# Changing a nanobody against a bacterial HTH cro/C1-type domain

The surface this nanobody covers is a mostly helical face of a bacterial HTH cro/C1-type domain-containing protein. It combines adjacent tyrosines, a methionine and leucines with basic side chains and an aspartate-rich loop.

Target sequence: MGIKVCLEDVLKKRGMTSKELCKLVNITEANLSVLRSGKAKGVRFHTINRICYYLDCDVGDILKFDGNLEEEDDHET

Starting nanobody: EVQLLESGGGEVQPGGSLRLSCAASGFTVSSYHMSWYRQAPGKQREWVSVITRDGKTLYAESVKGRFTISRDNAKNTLYLQMSSLRAEDTAVYYCARWGNISRSPGPISWGQGTLVTVKP

Structure prediction before any mutation:
């Protein structure tokens, strides 16, 4: 997918570390690390809801589209 | 209009205590995540603590166990109880209201700041 989970800008604006976010949202650091890496293939709306609530931001702050489809070739067959 | 007025700063000896207050007007403190930040001379402003509108509290590691954030909804006032103060706690302390979900991420409304000086 051409959608990525991006938390760096929001964390910077709040002055908060990812460890502090994990405590506030009640998710594991491992879970957050996967989300931040851009390698997560799914995320629950519930998780997105809590991140947005506790960081006081919108979904568009944490989910970004890079303009691409998945890296699979979709040209001639 | 949103206004945040900090008070309670001053000089204190190491190990001492102070309570900062932030009187809010133009909004209800319990409807927003409310936070304290601080800025030491020549440094960037750093986050200290937050109380969320649902009542969770969280602290920067450097102040955990020494500072307590609270609010009094009847007085529409945010507090920071500081204890076991150290020289590195010397800074201007700012009351802050985080923006709500309507903007991305919501802008911070700032108070004017109150100076805390911990004597060396």
């Amino acid at each position: 997918m051409g959608i990525k989970v991006c938390l760096e800008d929001v964390l910077k604006k709040r002055g908060m570390t990812s460890k502090e976010l994990c405590k506030l949202v009640n998710i594991t650091e491992a879970n957050l690390s996967v989300l931040r890496s851009g390698k997560a293939k799914g995320v629950r709306f519930h998780t997105i809801n809590r991140i947005c609530y506790y960081l006081d931001c919108d979904v568009g702050d944490i989910l970004k589209f890079d303009g691409n489809l998945e890296e699979e070739d979709d040209h001639e067959t | 209009e949103v206004q945040l007025l900090e008070s309670g700063g001053g000089e204190v000896q190491p190990g001492g205590s102070l309570r900062l207050s932030c009187a809010a007007s133009g909004f209800t403190v319990s409807s927003y995540h409310m936070s304290w930040y601080r800025q030491a001379p020549g440094k960037q402003r750093e986050w200290v603590s937050v109380i969320t509108r649902d009542g969770k509290t969280l602290y920067a590691e450097s102040v955990k166990g020494r500072f307590t954030i609270s609010r009094d909804n009847a007085k529409n006032t945010l507090y920071l109880q500081m204890s076991s103060l150290r020289a590195e706690d010397t800074a201007v302390y700012y009351c802050a209201r985080w923006g709500n979900i309507s903007r991305s991420p919501g802008p911070i409304s700032w108070g004017q700041g109150t100076l805390v000086t911990v004597k060396p």

All structures and binding outcomes here are computed predictions, with no experiment behind them. Numbering is sequential along each chain, not by an antibody scheme. Residues belong to the binder unless labelled as the target's, and "the parent" is the best design so far.

## G99N + S104N

In CDR3, the G99 backbone hydrogen-bonds to target D56, and S104 to target D61. This variant is predicted to be a weaker binder than the parent. It has no reliable bound pose, so contacts cannot show which change is responsible.

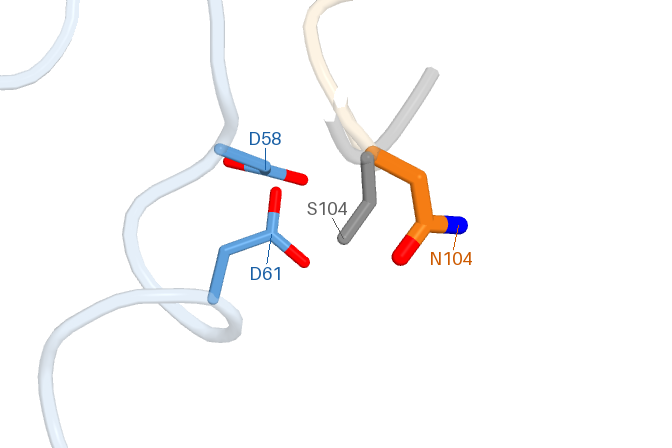
S104N with target D58 and D61, showing the old side chain in gray, the new in orange and target residues in blue. Only one of the repeated predictions is pictured each time, with dashes for its possible hydrogen bonds; the text goes by what most predictions agree on, which may be fewer bonds.

## N100G

N100 in CDR3 only brushes target D56. Modelling N100G suggests unchanged binding, so the parent stays. Glycine keeps that light touch, while W98 gains packing against target M16 and R103 a backbone hydrogen bond with target D58. The asparagine side chain seems to contribute little in this parent.

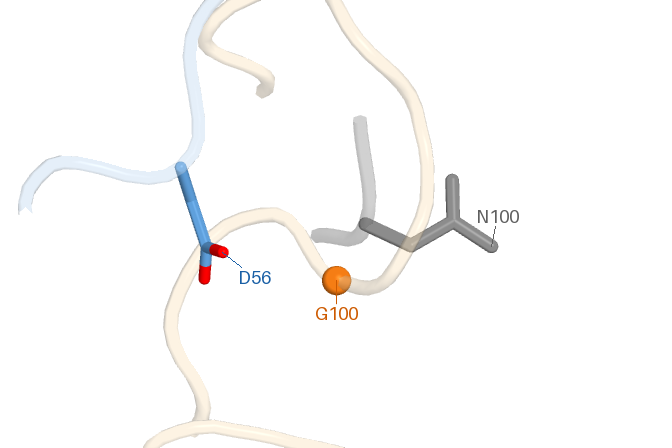
N100G beside target D56.

## T52F + G99L

T52 in CDR2 rests against target Y54, and the G99 backbone bonds to target D56. With both changes present, the binder's hold is predicted to tighten, and this variant becomes the parent.

F52 reaches target M16, L24 and Y54, plausibly filling a hydrophobic patch that threonine only partly covers. The L99 backbone bonds to target R14, and N100 now engages target C57 and D58. L58 replaces W47 against target M16 and leaves target K23, while K56 loses its bond to target L24. With both loops affected, neither change can take sole credit.

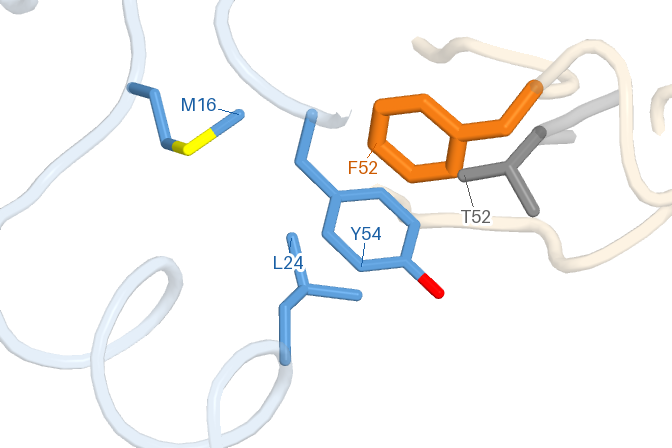
T52F with target M16, L24 and Y54.

## I101E

I101 in CDR3 lies against target V10 and R14 and pairs its backbone with target D56. If I101E is made, binding is expected to be poorer. Glutamate finds no lasting contact, and S102 lets go of target D58 and D61, although N100 and P105 gain some packing. A negative charge probably suits this partly nonpolar spot near aspartates badly.

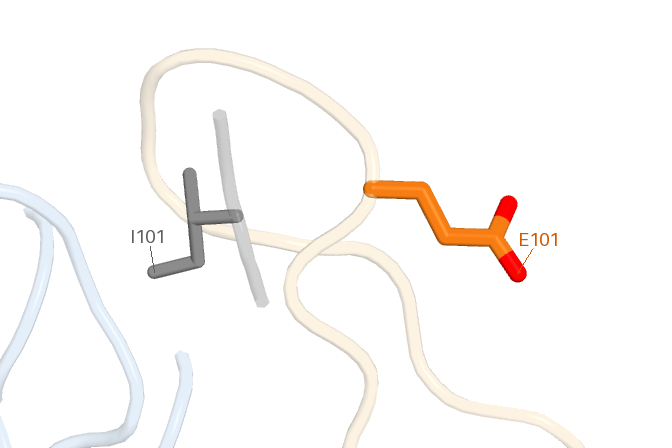
I101E, with the parent laid onto the new pose and no target residue close enough to draw.

## W98V + I101E

W98 in CDR3 leans on target R14, which I101 touches along with target V10 and D56. The predicted outcome is a large loss of binding, with no dependable pose. Since I101E alone costs less, removing the tryptophan's broad ring probably adds to the damage.

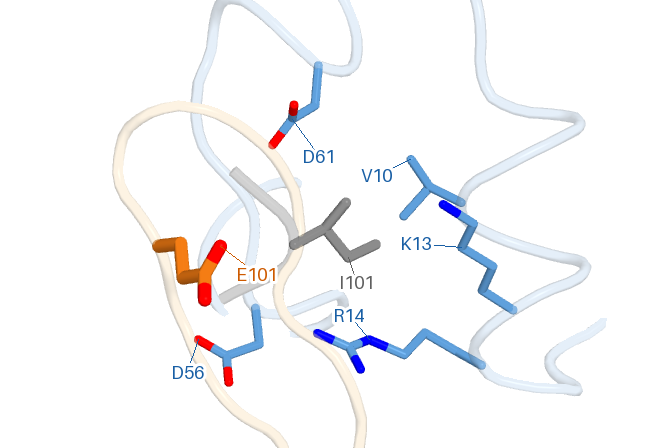
I101E laid onto the parent's pose, with target V10, K13, R14, D56 and D61.

## T57L + L58A

In CDR2, T57 has no stable target contact, while L58 touches target M16 and E20. The variant is modelled as a stronger binder, and both changes are carried forward.

L57 also stays off the target, and A58 merely grazes target E20. Framework residues Y37 and W47 regain packing against target R14 and M16, respectively, so a smaller residue 58 may let the framework settle closer. That explanation is tentative: neither change is isolated, N100 and I101 lose contacts, and E61 approaches the like-charged target E20.

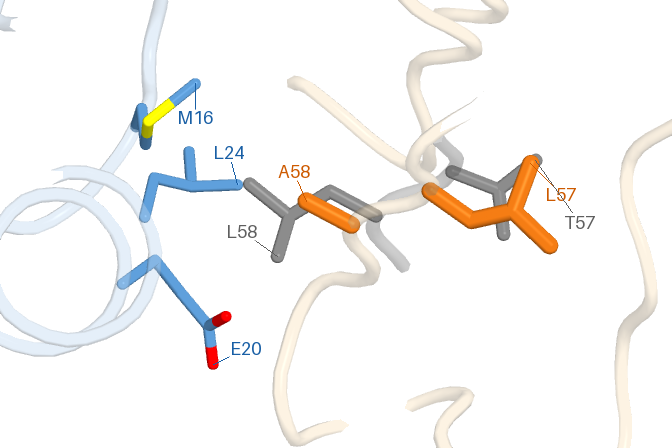
T57L + L58A with target M16, E20 and L24.

## S102L + I108V

In this parent's CDR3, S102 has no consistent partner and I108 skims target K13 and R14. Computation suggests unchanged binding, and the pair is not kept. L102 meets target D58, and V108 grazes target R14. Leucine against a carboxylate presumably offers little.

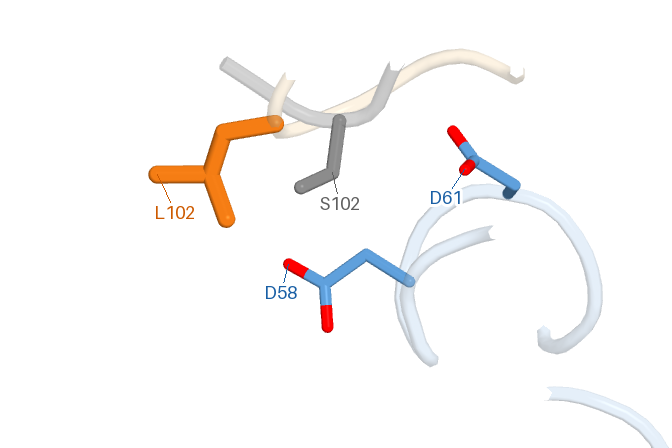
S102L with target D58 and D61.

## I101L

I101 has no lasting target contact in the current parent. With leucine there, the binder's grip is expected to stay as it is. L101 makes no steady contact either, which fits a neutral exchange of similar side chains.

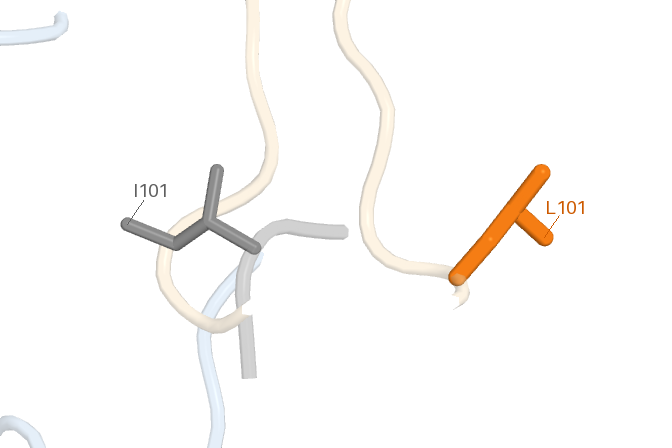
I101L, with the parent laid onto the new pose and no target residue within drawing range.

## F52N + D54T

F52 covers target M16, L24 and Y54, while its CDR2 neighbour D54 packs against and hydrogen-bonds to target Y53 and Y54. If both changes are made, predicted binding is far poorer. No convincing pose emerges. Losing hydrophobic cover, the hydrogen bonds at the tyrosines, or both could explain it.

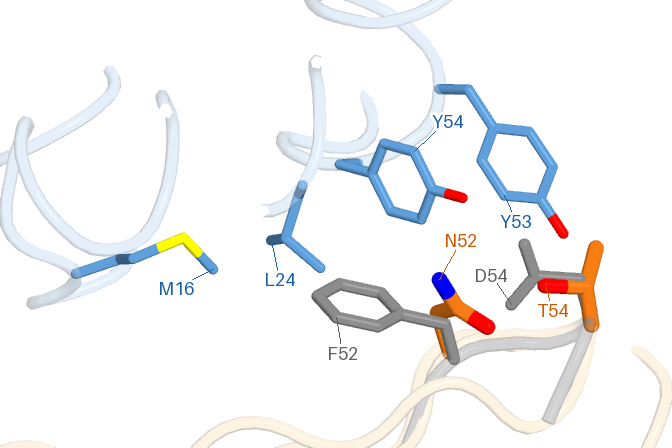
F52N + D54T laid onto the parent's pose, with target M16, L24, Y53 and Y54.

## S31D

S31 in CDR1 makes no sustained contact with the target. The computed outcome is essentially no change in binding. D31 also finds no partner, so its charge is probably too distant to matter.

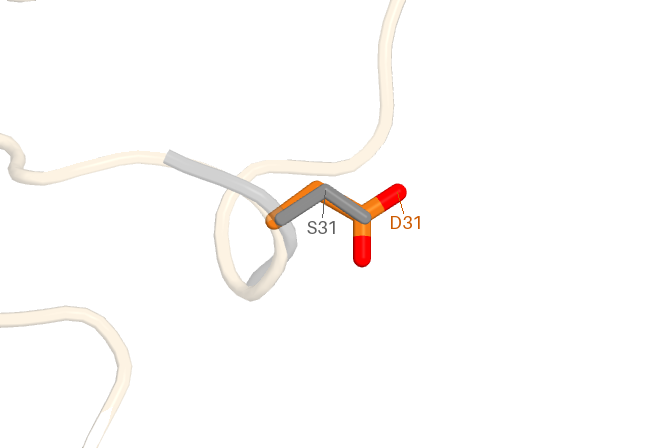
S31D, with no target residue near enough to show.

## W98D

W98 now rests against target R14, M16 and D56. The W98D variant is predicted to bind far more weakly than the parent and has no trustworthy pose. Aspartate could in principle pair with target R14, but it likely removes needed packing surface while placing negative charge near target D56.

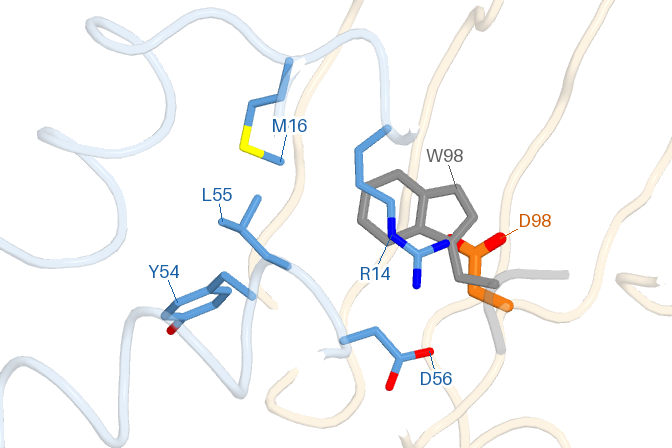
W98D with target R14, M16, Y54, L55 and D56.

## P105E

P105 in CDR3 makes only glancing contact with target K13. Modelling P105E suggests better binding, making this the new parent.

E105 itself has no steady partner. Instead, N100 recovers its hydrogen bond to target D58, and I101 again lies against target R14 and pairs with the backbone of target D56. The benefit looks indirect: removing proline's backbone constraint may let the loop seat better.

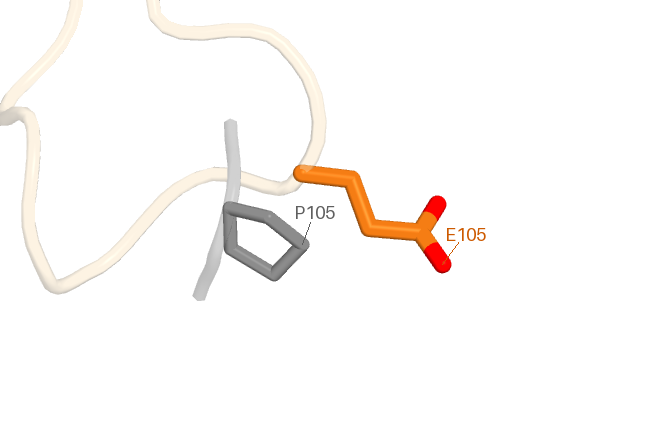
P105E, with no target residue close enough to draw.

## S102N + R103K

S102 now touches target D58 and hydrogen-bonds to target D61, while R103 forms a salt bridge with target D58. With these changes, the predicted hold stays about the same. N102 bonds to both aspartates, but K103 loses the bridge, and N100 and I101 shed some packing. Gains and losses may cancel.

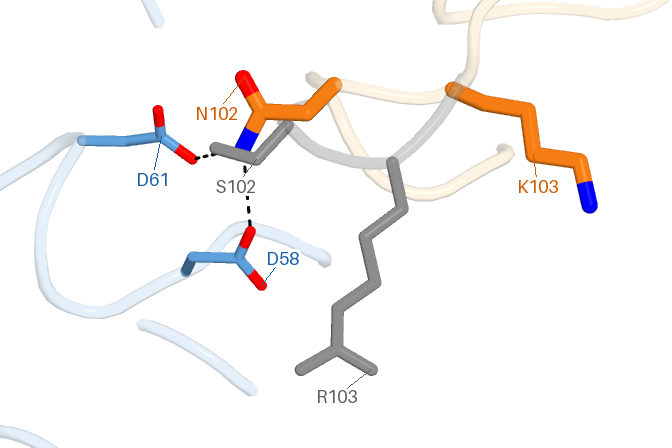
S102N + R103K with target D58 and D61.

## Y59N + I108Y

Y59 in CDR2 grazes target E20, and I108 grazes target K13 and R14. If both are changed, binding is expected to be comparable. N59 keeps the light contact, Y108 bonds to the backbone of target K13 and lies against target R14, and W98 reaches target L55. The contacts do not explain why these additions bring no benefit.

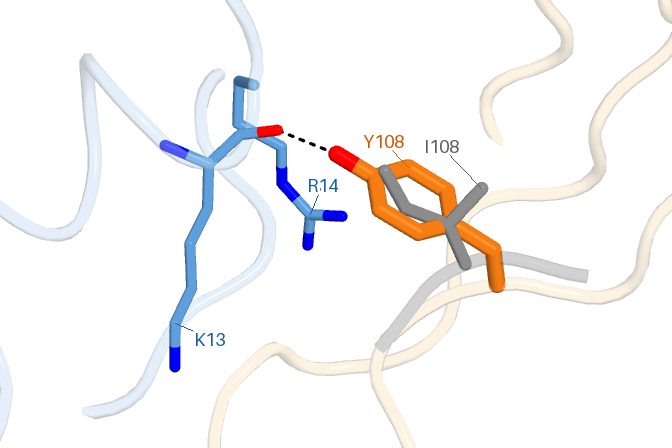
I108Y with target K13 and R14.

## W98Q

W98 sits against target R14 in this parent. The modelled outcome is a large loss of binding, without a reliable pose. Glutamine is uncharged, so charge alone cannot explain the losses at this position. The missing aromatic ring is the likelier common cause.

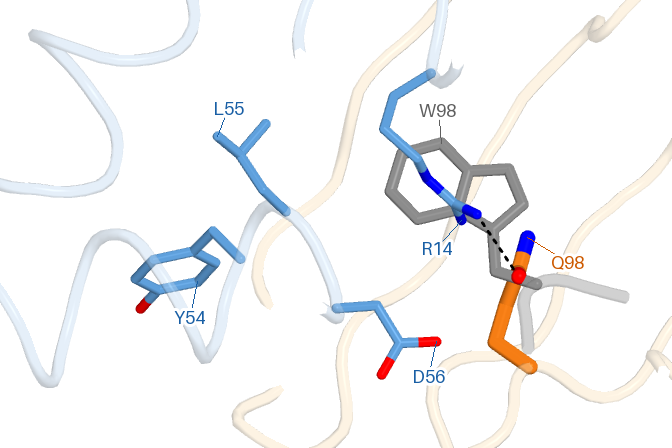
W98Q with target R14, Y54, L55 and D56.

## R53Y + N100M

R53 in CDR2 leans on target Y53, while N100 touches target D56 and C57 and hydrogen-bonds to target D58. This variant is predicted to be a weaker binder. The new tyrosine still meets target Y53, but M100 keeps only target C57, and H33 loses target Y54. Losing the asparagine's polar contact is a plausible cause, though R53Y may contribute.

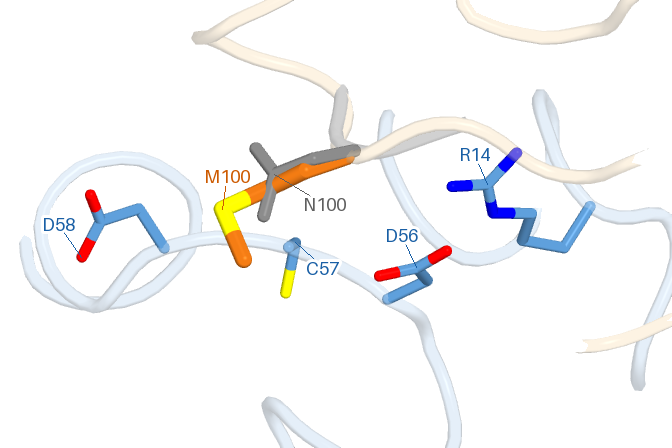
N100M with target R14, D56, C57 and D58.

## F52I

F52 now lies against target L24 and Y54. Computation suggests unchanged binding, so phenylalanine stays. I52 keeps both partners and adds target Y53, while N100 gains bonds to target D56 and D54 loses packing against target Y54. Hydrophobic bulk seems to matter more here than aromaticity.

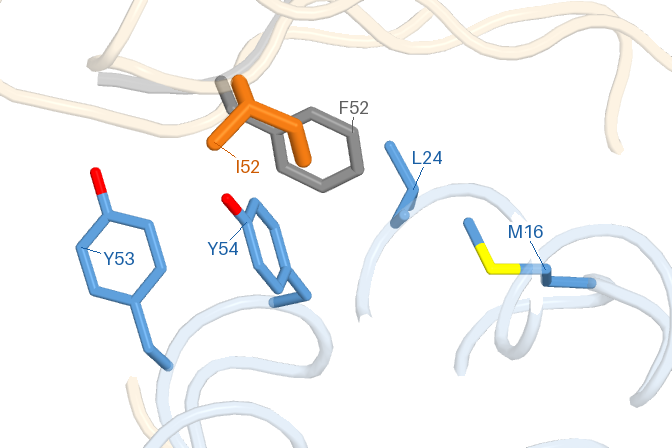
F52I with target M16, L24, Y53 and Y54.

## What this target wants from a binder

The best design carries T52F + T57L + L58A + G99L + P105E and is predicted to bind far better than the starting nanobody.

Final sequence: EVQLLESGGGEVQPGGSLRLSCAASGFTVSSYHMSWYRQAPGKQREWVSVIFRDGKLAYAESVKGRFTISRDNAKNTLYLQMSSLRAEDTAVYYCARWLNISRSEGPISWGQGTLVTVKP

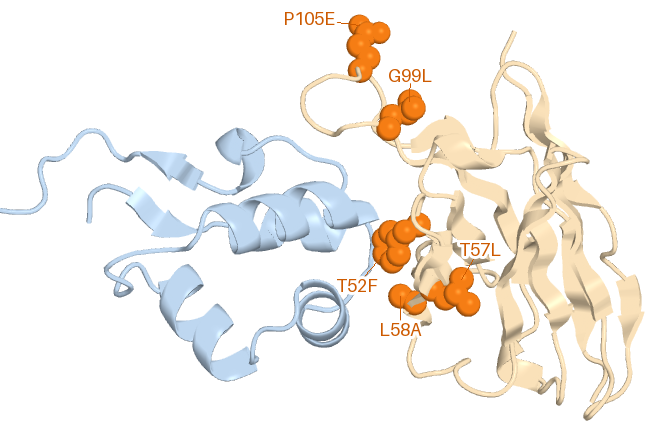
The final complex, with the target pale blue, the binder pale orange and side chains that differ from the start as orange spheres.

The predictions favor covering target L24, Y53 and Y54 with a hydrophobic residue 52, either phenylalanine or isoleucine, supported by packing and hydrogen bonds from H33, D54 and K56. They most clearly favor tryptophan at 98 against target R14. Framework Y37 and W47 cover target R14 to M16, possibly helped by a small residue 58, which was tried only alongside L57.

Along the target's acidic loop, they favor an aliphatic residue at 101 and glutamate over proline at 105, with polar residues at 100 and 102 supplying hydrogen bonds. They argue against replacing W98 with smaller side chains, putting glutamate at 101, or combining F52N + D54T. Extra contacts at 102 or 108 bring no predicted gain in the pairs tried.